Side-chain changes in a minibinder against PncC

The starting design is a 66-residue minibinder that lays its beta strands against helices near the two ends of the target chain. The target is the nicotinamide-nucleotide amidohydrolase PncC from Rhodobacterales. All structures and outcomes here come from computer predictions of the interface, not from measurement.

Target sequence: MTALLAPRILERAKAQGKTVTCAESCTGGMVAAALTDIAGSSAIFERGFVTYSNTAKQDMLGVLPDTLQTFGAVSEEVAREMANGARQAAKSDIAVAISGIAGPGGSEHKPEGRVCFALATAQGTHTETIEFGALGRAQVRNKAKDHALSLILSAL

Starting design: MEIQVFDKDRPSILTFDNPDEFKKKDGKYLIRYKGKTYFLRGEAEADEEEDDYIIFVDVKDLKIVN

The binder's Phe6, Ile13, Ile54 and Phe56 cover a patch that includes the target's Leu4, Leu5, Leu151 and Leu153. Around them, binder Asp17 and Glu45 form salt bridges with target Lys143 and Arg8, while binder Gln4 and Asp52 hydrogen-bond to target Ser150 and the backbone of target Met1, respectively.

The first mutant is F6T+D52W. Binder Phe6 rests on target Leu5, Ser150, Leu153 and Ser154, and binder Asp52 holds target Met1. Following these changes, the target is predicted to be bound far worse than by the starting design. No reliable pose emerges. Losing the ring or crowding the target's N-terminus could each be responsible.

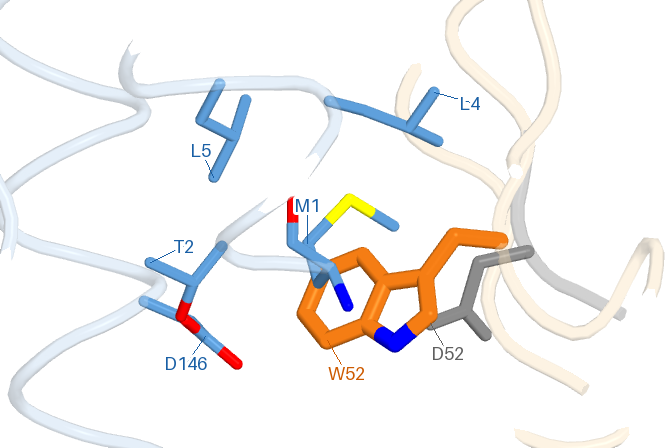
D52W laid onto the earlier pose near target Met1, Leu4, Leu5 and Asp146, with the old side chain gray, the new one orange and target residues blue. Here and below, any dashes link polar atoms that lie close in one sampled model; only those that persist from model to model count as bonds in the text.

In R10T+Y38F, binder Arg10 only grazes target Ser154, and binder Tyr38 makes no lasting contact. From what the model says, the pair likely has little effect on binding. Thr10 still brushes the same serine and Phe38 stays off the target, so both positions seem peripheral. The starting design is kept.

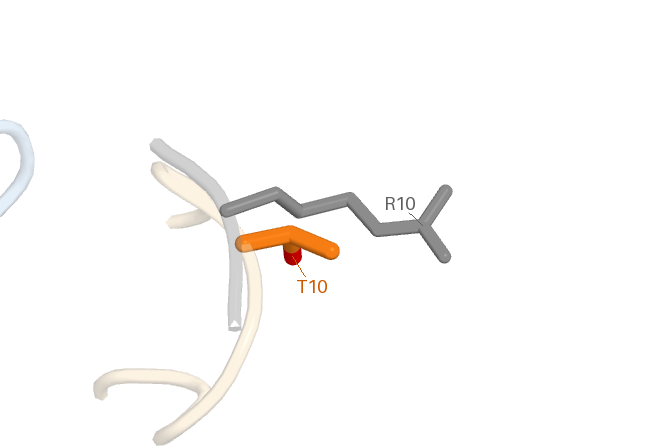
R10T, with no target residue near enough to be drawn.

F56V replaces a binder ring that lies against target Arg8, Arg12 and Leu153. Predicted binding is diminished, and the binder cannot be placed with confidence. Valine is probably too short to span the leucine and the aliphatic stems of the arginines.

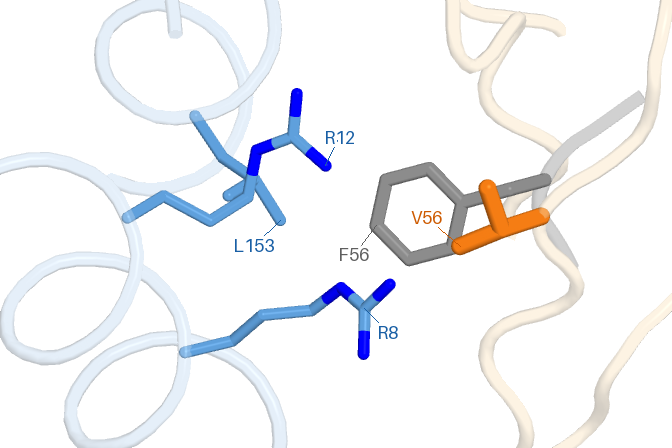
F56V beside target Arg8, Arg12 and Leu153.

F56L exchanges the same ring for leucine. With this change, the target is expected to be bound worse than by the starting design. The pose is again uncertain. Since the longer aliphatic residue also falls short, the site probably favors a broad, flat face, which suits packing against arginine.

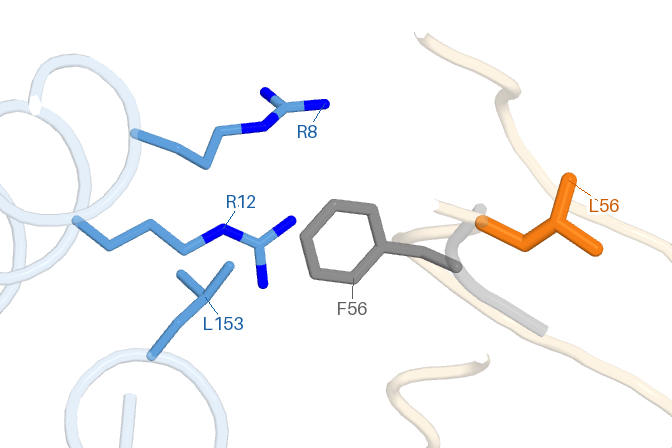
F56L beside target Arg8, Arg12 and Leu153.

R10H+I54T alters binder Arg10, at the fringe by target Ser154, and binder Ile54, which sits on target Leu4. The model suggests that this greatly diminishes binding, and it gives no dependable pose. Position 10 tolerated threonine, so I suspect the smaller, more polar residue at 54, though it is not tested alone.

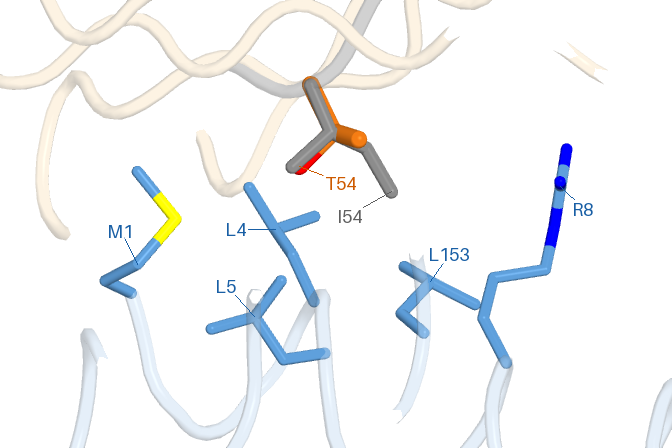
I54T superimposed on the earlier pose, with target Met1, Leu4, Leu5, Arg8 and Leu153.

F6M changes only the binder ring seated among target Leu5, Ser150, Leu153 and Ser154. Computed binding is weakened, and the placement becomes unreliable. Methionine is hydrophobic too, so the shape and rigidity of phenylalanine appear to matter.

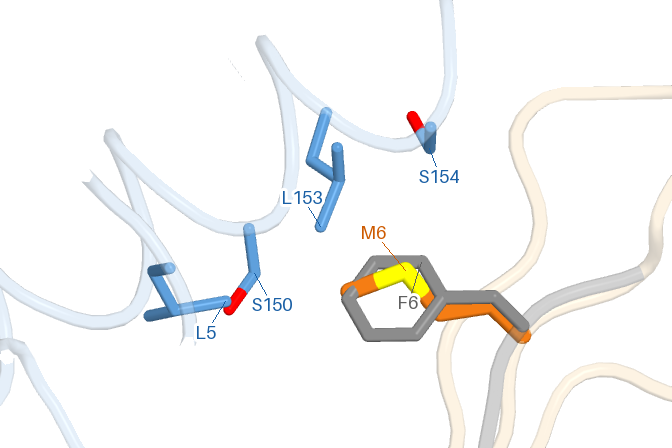
F6M among target Leu5, Ser150, Leu153 and Ser154.

In I3V+I54P, binder Ile3 scarcely reaches target Met1, while binder Ile54 covers target Leu4. After these changes, the target is predicted to be bound far worse than by the starting design, with no settled pose. Proline is the likelier cause, since it lacks the amide hydrogen used in strand pairing and offers less surface for packing.

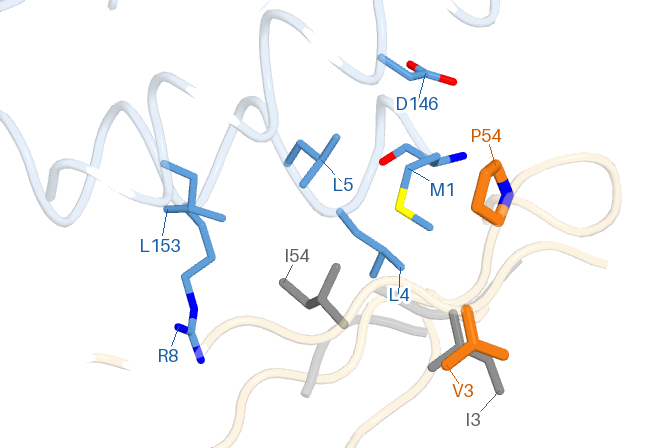
I3V+I54P laid onto the earlier pose, with target Met1, Leu4, Leu5, Arg8, Asp146 and Leu153.

I3L+F6V pairs that marginal binder isoleucine with the ring on target Leu5 and Leu153. By the model's account, binding likely drops sharply. There is no trustworthy pose to inspect, but valine would leave much of the ring's space empty. A contribution from I3L cannot be excluded.

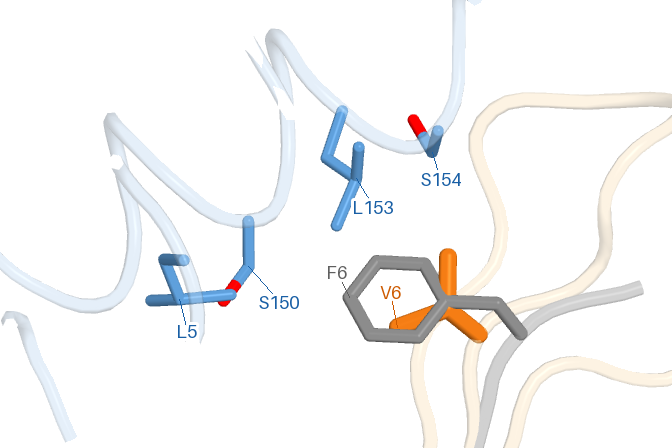
F6V among target Leu5, Ser150, Leu153 and Ser154.

F6L+P11L replaces the same ring along with binder Pro11, a loop residue resting on target Ser154. Predicted binding is greatly diminished, and the complex is poorly defined. Leucine may fit the ring's site badly, and losing proline may also loosen the loop.

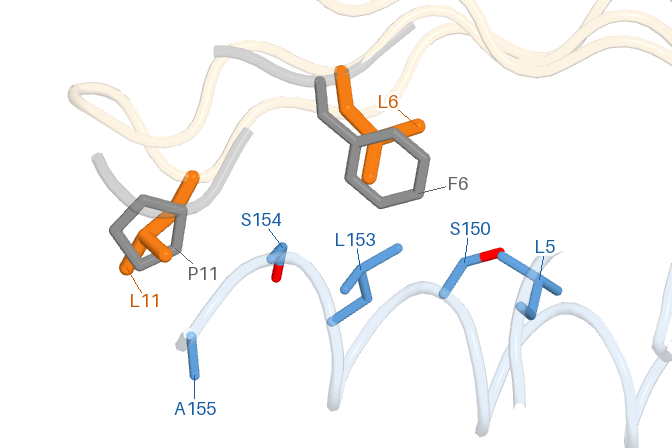
F6L+P11L with target Leu5, Ser150, Leu153, Ser154 and Ala155.

F6L+F56Y changes both binder rings that meet on target Leu153. With this pair, the target is expected to be bound worse than by the starting design, which remains the best design so far. The pose is doubtful. The loss fits the other replacements of Phe6, so it says little about tyrosine at 56.

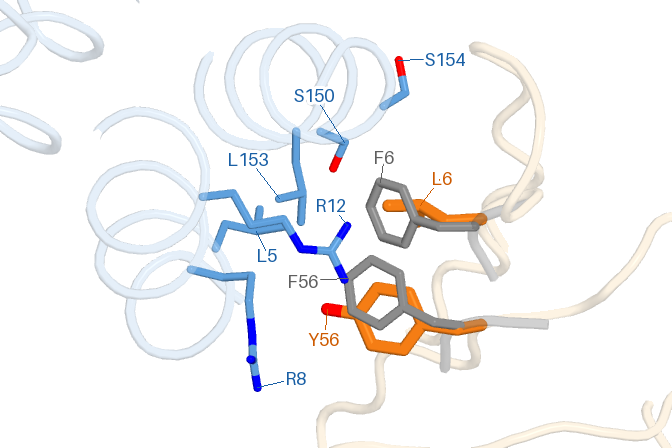
F6L+F56Y with target Leu5, Arg8, Arg12, Ser150, Leu153 and Ser154.

In I13F+K60D, binder Ile13 lies on target Ser150, Leu151 and Ser154, whereas binder Lys60 is in a loop with no regular target contact. The model indicates that the pair likely enhances binding, and both changes are carried forward. Phe13 keeps the old contacts and also reaches target His147, a turn along the helix. That wider coverage is a plausible reason, although Asp60, still off the target, could help through overall charge.

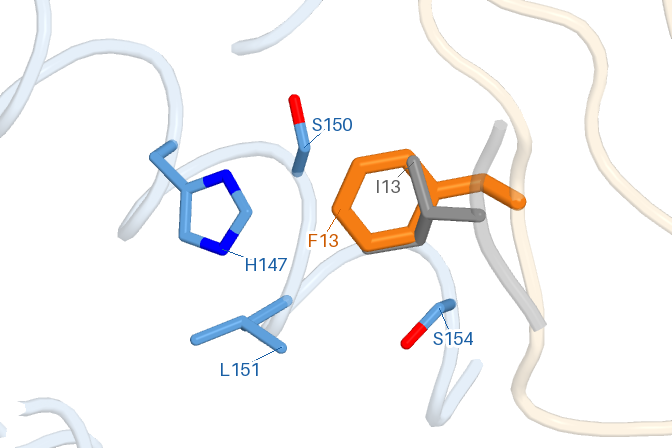
I13F beside target His147, Ser150, Leu151 and Ser154.

E45D shortens binder Glu45, which leans on target Leu4 and pairs with target Arg8. Predicted binding is enhanced, making this the best design so far. Asp45 gives up the leucine contact but keeps the salt bridge, and binder Glu43 now pairs with the same arginine. The shorter acid probably lets both carboxylates gather around its positive charge.

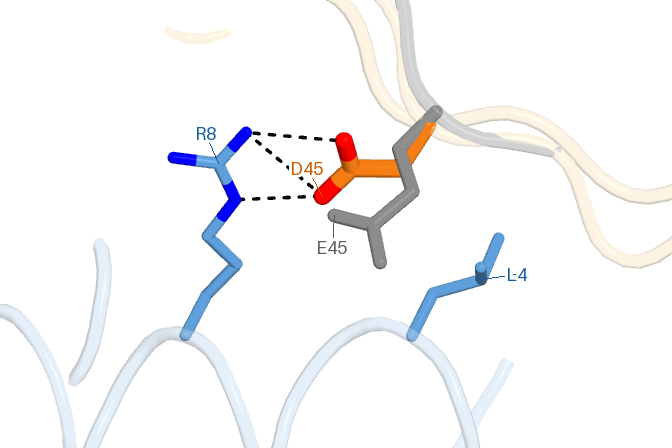
E45D beside target Leu4 and Arg8.

D52I+F56V removes the binder's hydrogen-bonding partner for the target Met1 backbone and its ring against target Arg8, Arg12 and Leu153. Following these changes, the target is predicted to be bound far worse than by the best design so far. No convincing pose is found. F56V already cost something alone, and isoleucine's inability to accept that hydrogen bond may add to the loss.

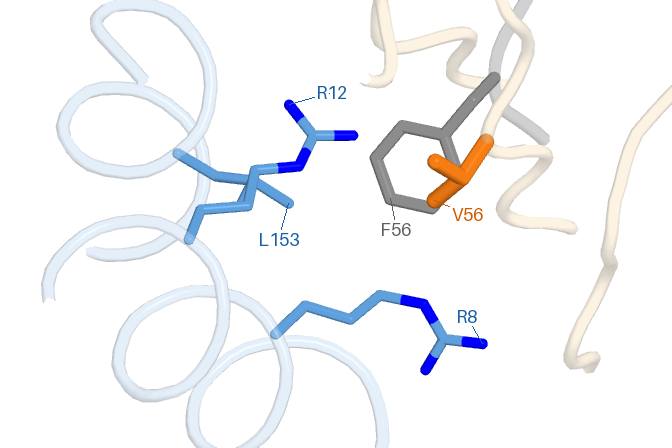
F56V with target Arg8, Arg12 and Leu153.

In Q4V+T15S, binder Gln4 touches target Met1 and hydrogen-bonds to target Ser150, while binder Thr15 has no consistent contact. According to the model, binding likely improves, and both changes are kept. Val4 stays on the methionine without the hydrogen bond, and Ser15 remains out of contact. Binder Glu2 also comes back near target Asp146, a like-charge pairing present at the start. These contacts do not explain the gain, though valine's preference for strands may contribute.

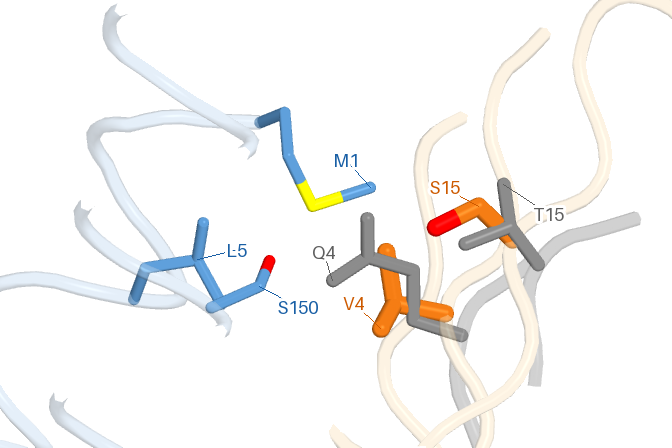
Q4V+T15S with target Met1, Leu5 and Ser150.

P11V changes the binder's loop proline, which by now only skims target Ser154 and Ala155. Modelled binding is diminished, so proline stays. Val11 has no persistent contact with the target. With so little contact to lose, proline's value may lie in shaping the loop.

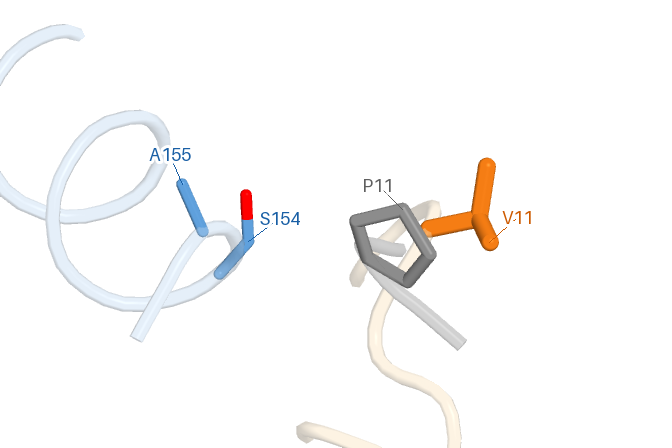
P11V near target Ser154 and Ala155.

K8N replaces binder Lys8, a loop residue with no stable partner on the target. After this change, the target is expected to be bound better than by the best design so far, and the change is kept. Binder Asn8 just brushes target Arg12. That seems too little to explain the gain, and removing a positive charge near the target's arginines may matter more.

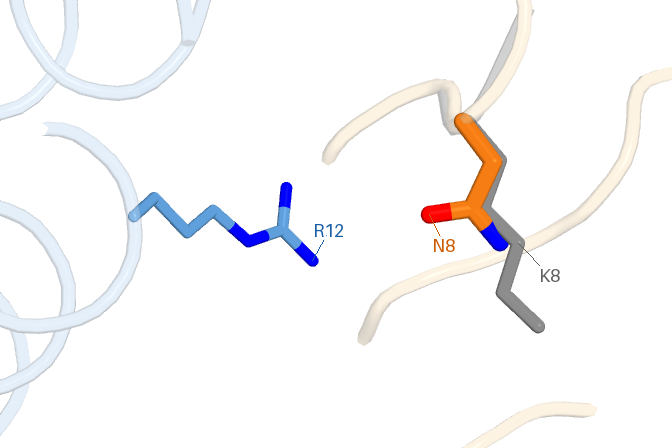
K8N near target Arg12.

The best design overall carries Q4V+K8N+I13F+T15S+E45D+K60D. It is predicted to bind far better than the starting design, and its interface is modelled with confidence.

Final design: MEIVVFDNDRPSFLSFDNPDEFKKKDGKYLIRYKGKTYFLRGEADADEEEDDYIIFVDVDDLKIVN

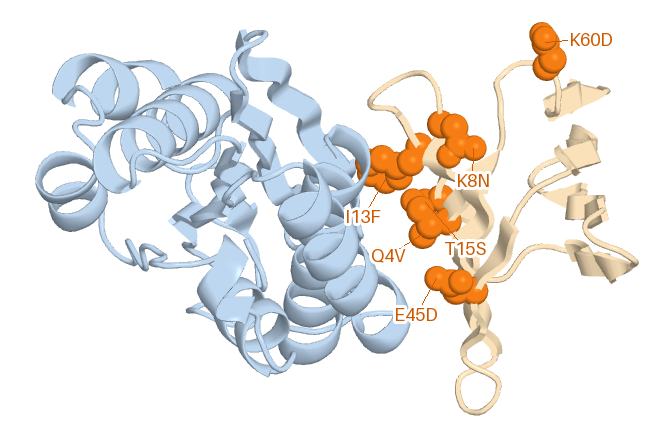
The whole final complex, with the target pale blue, the binder pale orange and the side chains that differ from the start as orange spheres.

For this target, the predictions favor an aromatic, hydrophobic face on the binder's strands. They prefer phenylalanine at binder positions 6 and 56, both on target Leu153, with the latter also against target Arg8 and Arg12. Binder Phe13 extends that face to target His147, binder Ile54 and Val4 cover the target's N-terminal end, and binder Asp52 hydrogen-bonds to the target Met1 backbone, though the evidence for these four comes only from paired changes.

At the rim, the favored design sets acids against the target's basic residues, with binder Glu43 and Asp45 on target Arg8 and binder Asp17, never varied, on target Lys143. In the binder's loop, the predictions prefer neutral asparagine to lysine at 8 and favor keeping proline at 11. They argue against aliphatic replacements for the rings at 6 and 56 and, less directly, against threonine or proline at 54 and bulky hydrophobic residues at 52.